Interviewer: The target is the anticodon-binding domain of a class I aminoacyl-tRNA synthetase from a Vulcanimicrobiota bacterium: MSDHVETLDQLPALAAQVLHDDVRVEPSGKDALAPPEARAMVEELAATADANGDRATLAAATTKDSLVQLGAKHGVKGRALYRPIRIAATGEEHGVELPILLPLLGSRRLAARIRSALTQV

The starting design is a 93-residue minibinder: RIDALLNLFEYFLKQFQKGNKKTSKKLKDNDDDLSEKSKKKIRKKLDKYEKIMKKMADVISELKKAKEKGKDGDKKVIKKAKKELLKLAKDLS

Co-folded model of the target and the binder:
């Protein structure tokens, strides 16, 4: 019962984050994208999205393990890994797990949001 | 736009299907342990979610048809799908 309820509670917030057309990076989130390693990491994520236009391949490329490997490549983990990606993808500090969110955005929307976020910082 | 809506509705449908399958199994497995009040409450919830899943399947079908026909119908279908998401949010609260 709790799994069923928890999933349903997340749906309105998830829909809002996926469907929002204009992503603005809040001033409090701009420091997430200031470090050069964070910028390089999200740029690589945008390139990953470009290379994986199909939802299934994007989902495989954005699993928790795949995101950890992306972070390790750029010398980051934990909050230093997830926060820049979340800010770049949604402009927000909180939301559903990135492996759920990122494939739902789709490759075009994900890449466009990352590139837009990088111009805002 | 249609792709993002399709992604959302397909994800939501899967979550409802998984939850209902899990809850239905628990109901069957614990038939002797659950009170009749608890069983009735669980069955009502399963019926509610089944109706929601049918509406989602209809929206998915409409979005897929619009995607196959091209761009000229996208705005109307997108508005309709967004209205169904709002109705879904009200039904869940």
């Amino acid at each position: 019962m709790s799994d069923h309820v928890e999933t349903l509670d997340q749906l309105p917030a998830l829909a809002a984050q996926v469907l929002h057309d204009d992503v603005r990076v809040e001033p409090s989130g701009k420091d997430a994208l200031a470090p050069p390693e964070a910028r390089a990491m999200v740029e690589e994520l945008a390139a990953t999205a470009d290379a994986n236009g199909d939802r299934a391949t994007l989902a495989a490329a954005t699993t928790k393990d795949s995101l950890v490997q992306l972070g390790a490549k750029h010398g980051v983990k934990g909050r230093a890994l997830y926060r820049p990606i979340r800010i770049a993808a949604t402009g927000e500090e909180h939301g559903v797990e990135l492996p759920i969110l990122l494939p739902l955005l789709g490759s075009r929307r994900l890449a466009a949001r990352i590139r837009s976020a990088l111009t805002q910082v | 736009r249609i792709d993002a809506l399709l992604n959302l509705f397909e994800y939501f449908l899967k979550q409802f299907q998984k939850g209902n399958k899990k809850t239905s199994k628990k109901l069957k497995d614990n038939d002797d342990d659950l009170s009749e009040k608890s069983k009735k409450k669980i069955r009502k919830k399963l019926d509610k979610y089944e109706k929601i899943m049918k509406k989602m399947a209809d929206v998915i079908s409409e979005l897929k048809k619009a995607k196959e026909k091209g761009k000229d119908g996208d705005k109307k279908v997108i508005k309709k799908a967004k209205k169904e998401l709002l109705k879904l949010a009200k039904d869940l609260s």

What does the site look like?

Designer: It is largely helical and nonpolar, including target L8, L11, L14, A15, V18, L19, I100 and L104, with charges at target D21, R55, R108 and R109. Residues are the binder's unless we say "target". All structures and binding effects here are model predictions, not experimental findings.

Interviewer: N7, in the first helix, hydrogen-bonds to target R55 and the backbone of target L104. Does N7V make the binder stick better?

Designer: No, predicted binding is far worse, with no reliable pose. Valine's side chain cannot form hydrogen bonds, so the amide probably helps anchor this helix.

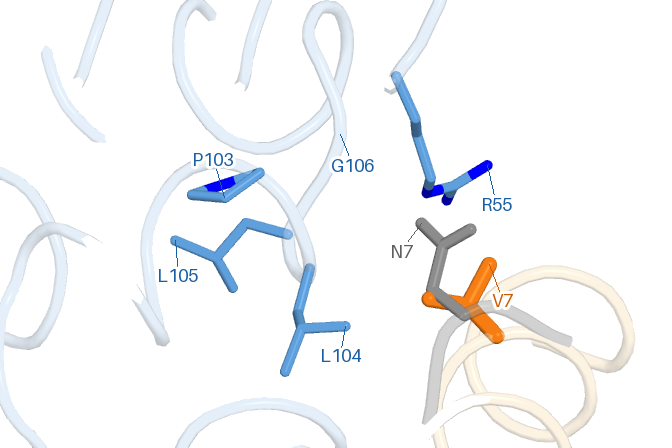
N7V near target R55 and L104, with the old side chain gray, the new one orange and target residues blue. Throughout, dashed lines are the polar contacts of just the one model drawn; the text counts only contacts that most of the models share.

Interviewer: E10 forms a salt bridge with target R55, F16 rests on target L8 and L11, and K22 grazes target D3. True or false: E10G, F16M and K22E together change binding very little.

Designer: False; predicted binding deteriorates sharply, and the placement becomes uncertain. Losing a charge pair or an aromatic ring could each matter, but this mutant cannot separate them.

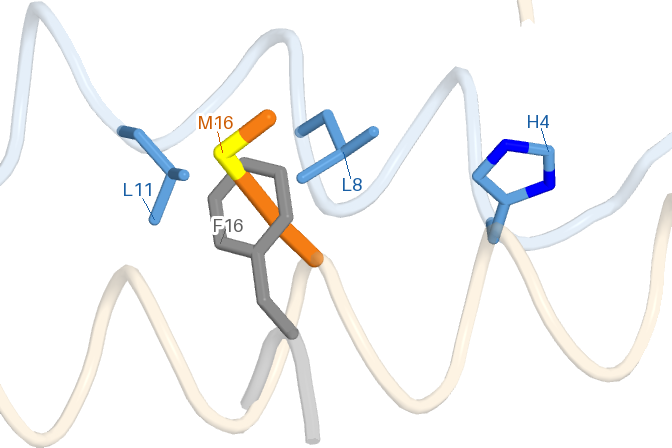
F16M beside target H4, L8 and L11.

Interviewer: L8 sits against target L14, A15, V18 and L19. Determine whether binding rises after L8N.

Designer: No, it falls steeply in the model, which finds no convincing pose. This nonpolar patch likely offers a polar amide nothing to replace the water it would shed.

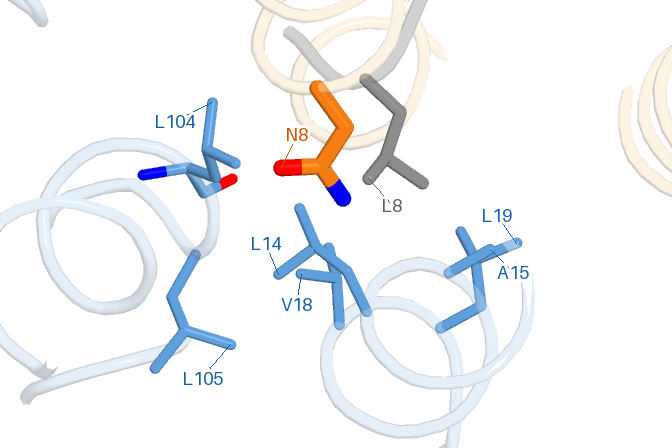
L8N overlaid on the earlier pose, near target L14, A15, V18 and L19.

Interviewer: F12 touches target L11, while Y49, in the second helix, touches target H4 and L8. What is the expected effect of F12Q with Y49A?

Designer: They are expected to diminish binding greatly, leaving no dependable pose. Two aromatic rings go at once, plausibly taking much packing surface with them.

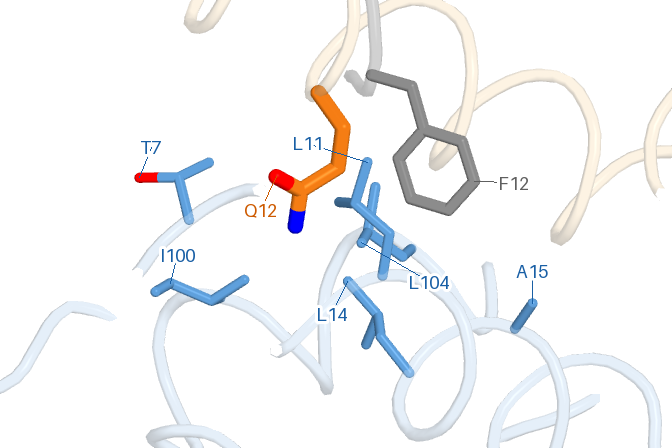
F12Q overlaid on the earlier pose, near target L11 and L14.

Interviewer: A4 just brushes target V18, L19, L104 and R109, and L92, in the third helix, meets target L8. Is A4P with L92I better or worse than the running best?

Designer: Better; predicted binding improves, and this mutant becomes the running best. P4 lies against target R109, and I92 keeps the contact with target L8. Proline is often tolerated in a helix's first turn and may steady it, though either substitution could be responsible.

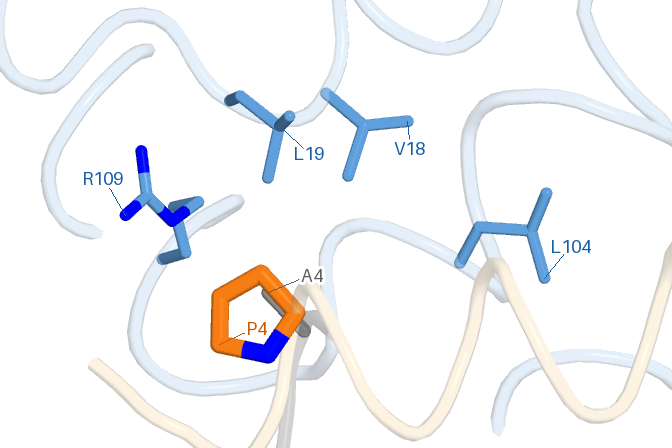
A4P near target V18, L19, L104 and R109.

Interviewer: L5 contacts target L19, F12 now contacts target L11 and L14, and I42 has no lasting target contact. Do L5Y, F12L and I42V strengthen binding?

Designer: No, they make modelled binding much worse, and no trustworthy pose emerges. Tyrosine may crowd position 5, or leucine may underfill position 12.

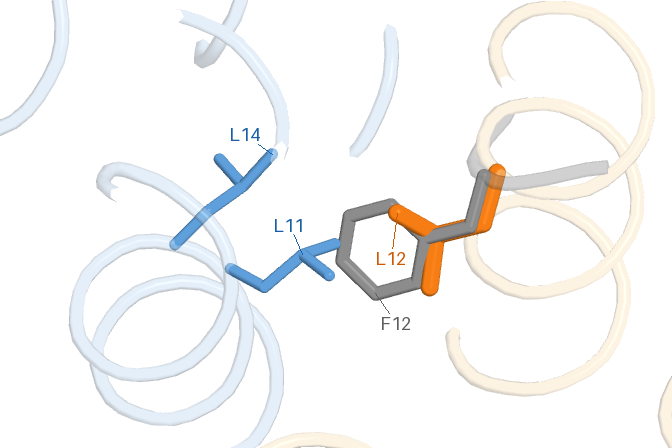
F12L overlaid on the earlier pose, beside target L11 and L14.

Interviewer: Y11 lies on target L14, I100 and L104, L85 touches target A15, and M56 has no regular target partner. True or false: Y11F, M56A and L85M leave binding nearly unchanged.

Designer: False; predicted binding improves, and all three carry forward. F11 adds target V5 and L11 to its neighbors, M85 retains target A15, and A56 stays off the target. Elsewhere, K82 gains a salt bridge with target D21, Q15 reaches target L11, and I92 reaches target P12. Dropping the hydroxyl may suit the oily surroundings, but that substitution isn't isolated.

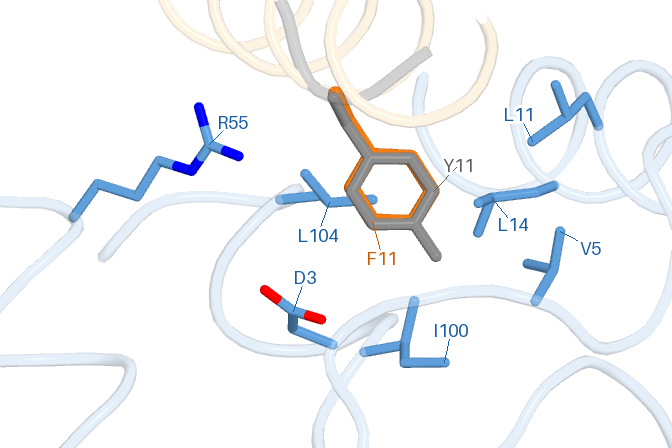
Y11F among target V5, L11, L14, I100 and L104.

Interviewer: I42, in the second helix, still makes no consistent target contact. Does binding rise after I42R?

Designer: No, the prediction stays flat, so the running best keeps I42. Arginine doesn't engage the target either, which probably explains the indifference.

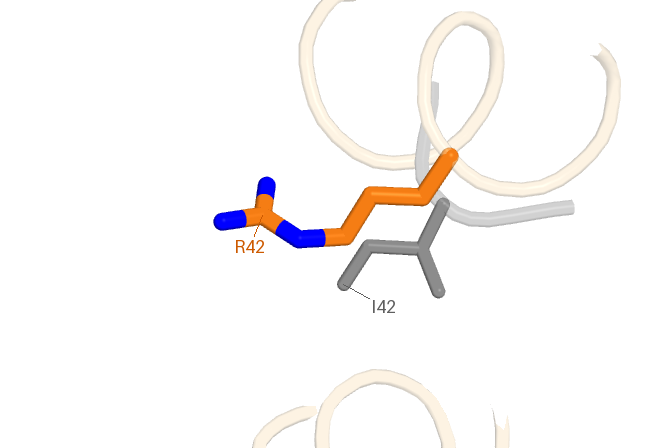
I42R, with no target residue close enough to draw.

Interviewer: L8 contacts target A15, V18 and L19. Q15 hydrogen-bonds to the backbone of target D3 and V5, and I92 touches target L8, L11 and P12. What should we expect from L8W, Q15V and I92T?

Designer: Much weaker predicted binding, without a settled pose. Tryptophan may be too bulky, valine gives up side-chain hydrogen bonds, and threonine brings a hydroxyl to a nonpolar surface. Any of these could contribute.

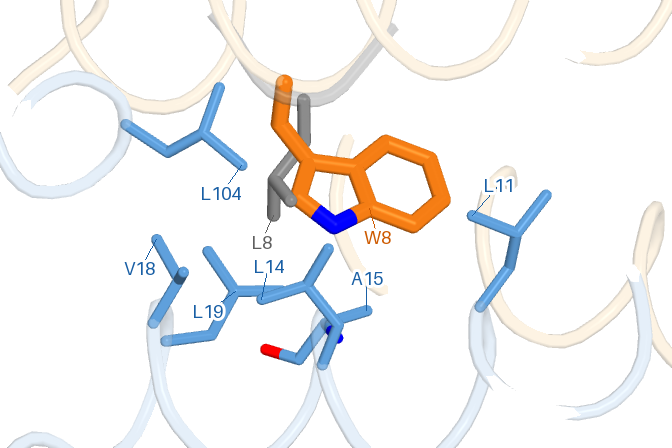
L8W overlaid on the earlier pose, near target A15, V18 and L19.

Interviewer: L8 has those same partners, and K18 forms a salt bridge with target D3. Is L8R with K18F better or worse than the running best?

Designer: Far worse; computed binding drops and the pose is unreliable. Burying a charge at position 8 is a likely cost, consistent with L8N, though K18F also removes a charge pair.

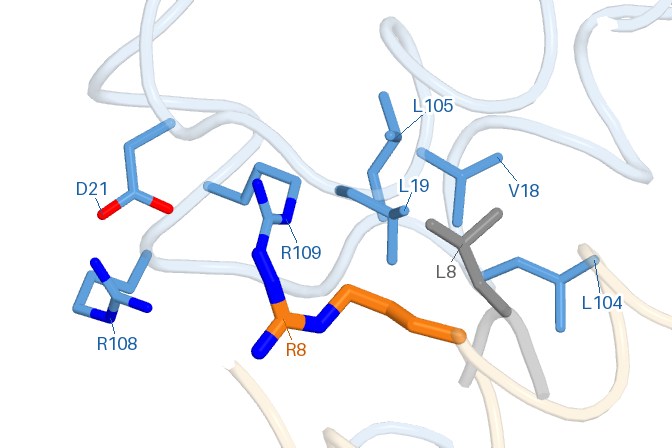
L8R near target V18, L19, L104 and L105.

Interviewer: F12 rests on target L11. Does F12L alone help the binder hold on?

Designer: No, predicted binding is far worse. L12 still touches target L11, but F11, Q15 and F16 all lose it, and a few new contacts elsewhere don't compensate. The ring seems to organize the surrounding packing. This substitution could by itself explain the earlier mutant containing it.

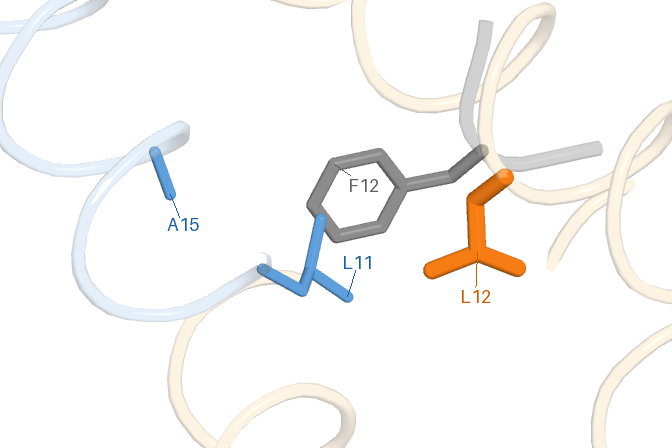
F12L beside target L11 and A15.

Interviewer: P4 touches target R109, E10 pairs with target R55, and K14 pairs with target D3. True or false: P4I, E10Q and K14D hardly affect binding.

Designer: False; modelled binding deteriorates. I4 still meets target R109, but both salt bridges vanish, and N7 loses its hold on target L104. Those polar losses are a plausible cause, though their shares are unknown.

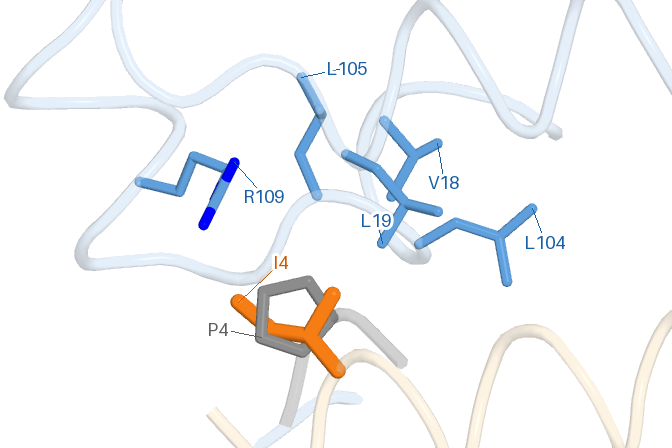
P4I near target V18, L19 and R109.

Interviewer: G19, in the first helix, has no stable contact with the target. Determine whether G19A raises binding.

Designer: Yes, predicted binding rises, giving a new running best. The added methyl group touches target L8. It probably fills a small gap, and alanine also favors a helix more than glycine does.

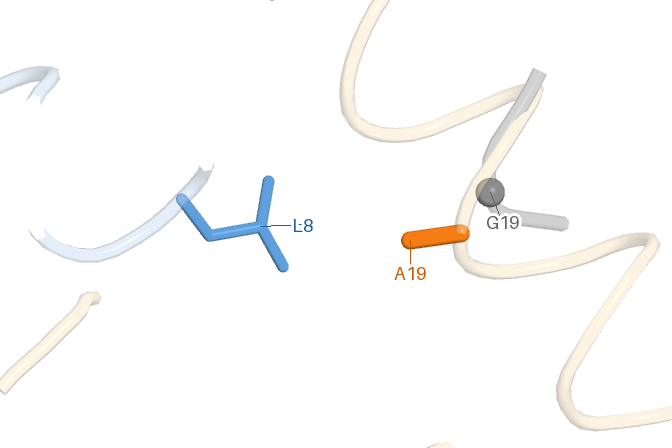
G19A beside target L8.

Interviewer: R1 sits near the like charge of target R108, while V77 and D91 have no persistent target contacts. What is the expected effect of R1M, V77I and D91G?

Designer: Essentially none is expected, and the running best stands. M1 leans on target R108, I92 picks up target L8, and I77 and G91 remain uninvolved. Perhaps repulsion at an exposed chain end costs little.

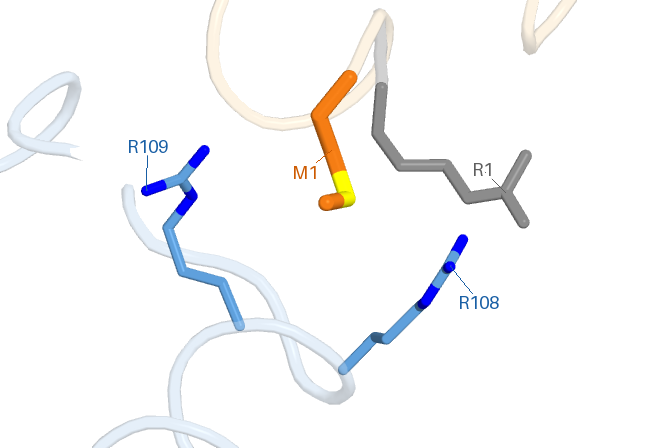
R1M near target R108 and R109.

Interviewer: R1 is again near target R108, F12 contacts target L11 and A15, and A19 contacts target L8. How do R1T, F12W and A19V compare with the running best?

Designer: They are much worse; predicted binding drops. T1 only skims target R108, W12 touches target L11 and P12 but not A15, and V19 keeps target L8. M85 loses target L19. Extra bulk at 12 or 19 may disturb a close fit.

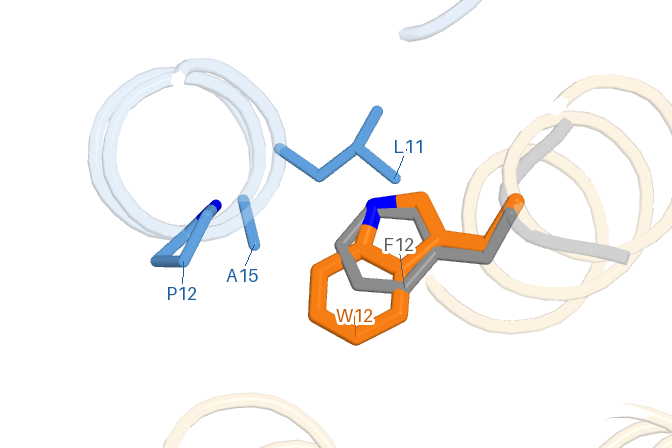
F12W beside target L11, P12 and A15.

Interviewer: M85 covers target A15 and L19, K45 now lacks a steady partner on the target, and R1 neighbors target R108. Do R1W, K45R and M85A tighten binding?

Designer: No, the model makes it far weaker. W1 reaches target D21 and R109, R45 stays uninvolved, and A85 scarcely reaches target L19. Contacts shift around them, with L5 losing target L19 and F12 losing target A15. Shortening methionine may leave a hollow, although it isn't changed alone.

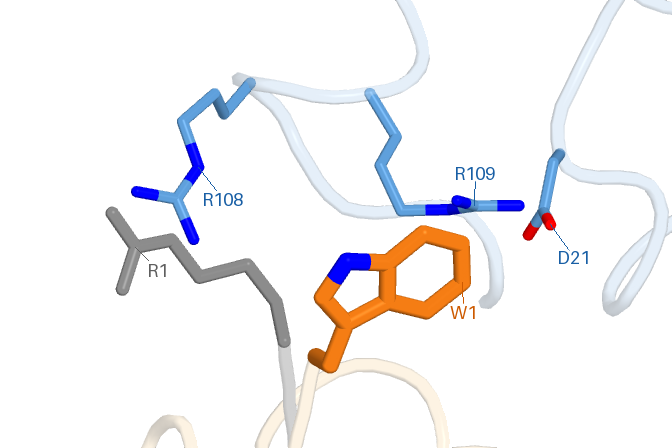
R1W near target D21, R108 and R109.

Interviewer: F11 spans target L11, L14, I100 and L104, and R1 remains near target R108. True or false: R1P with F11S makes little difference.

Designer: False; predicted binding deteriorates greatly. P1 makes no lasting contact, and S11 merely grazes target R55 and L104. Losing the ring that bridges two target segments is the likelier cause, though proline may contribute.

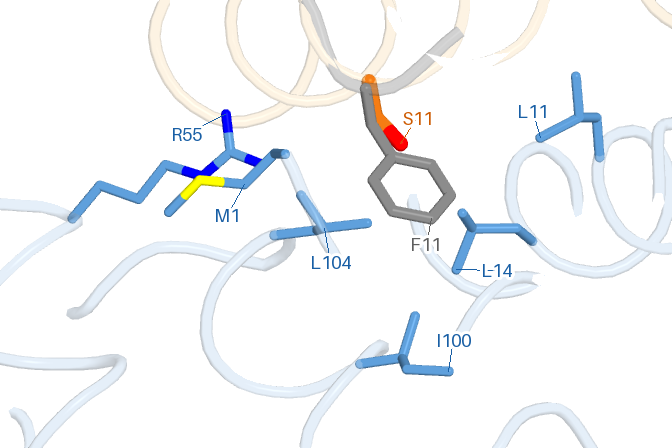
F11S near target L11, L14, R55, I100 and L104.

Interviewer: E62, in the second helix, has no steady hold on the target, and R1 is beside target R108. Does binding rise with R1M and E62I?

Designer: No, it stays flat in the prediction, and neither is kept. M1 touches target R109, while I62 doesn't engage the target. Again, removing the like charge brings no evident benefit.

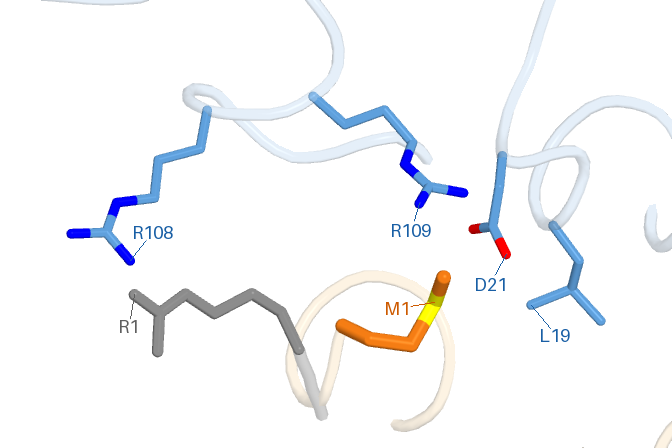
R1M near target D21, R108 and R109.

Interviewer: Which design is best overall?

Designer: The one carrying A4P, Y11F, G19A, M56A, L85M and L92I. It has a confidently modelled interface and is predicted to bind far better than the start: RIDPLLNLFEFFLKQFQKANKKTSKKLKDNDDDLSEKSKKKIRKKLDKYEKIMKKAADVISELKKAKEKGKDGDKKVIKKAKKEMLKLAKDIS

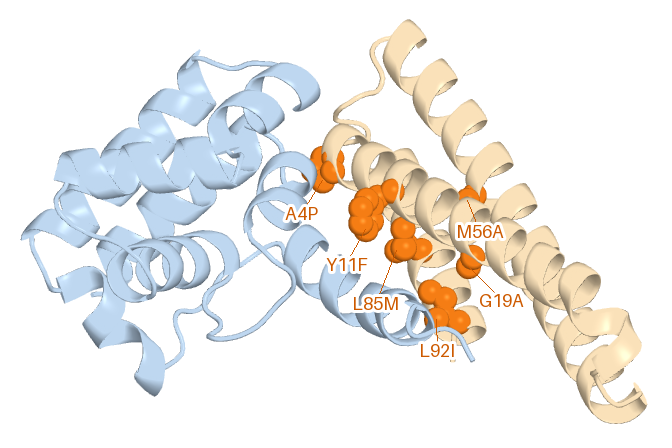
The final complex, with the target pale blue, the binder pale orange and side chains that differ from the start as orange spheres.

Interviewer: What does this target want from a binder?

Designer: The predictions favor a closely fitted nonpolar face on the first helix: leucine at 8 against target A15, V18 and L19, phenylalanine at 12 against target L11, and a small alanine at 19 against target L8. N7 supplies hydrogen bonds to the backbone of target P103 and L104.

Evidence from combined substitutions also favors keeping F11 across target L14, I100 and L104, E10 paired with target R55, and the packing of P4, L5, F16, Y49, M85 and I92. Positions 1, 42 and 62 show little room for gain. The predictions argue against polar or oversized side chains in the nonpolar patch, shrinking its aromatic rings, and removing the hydrogen bonds and salt bridges at its rim.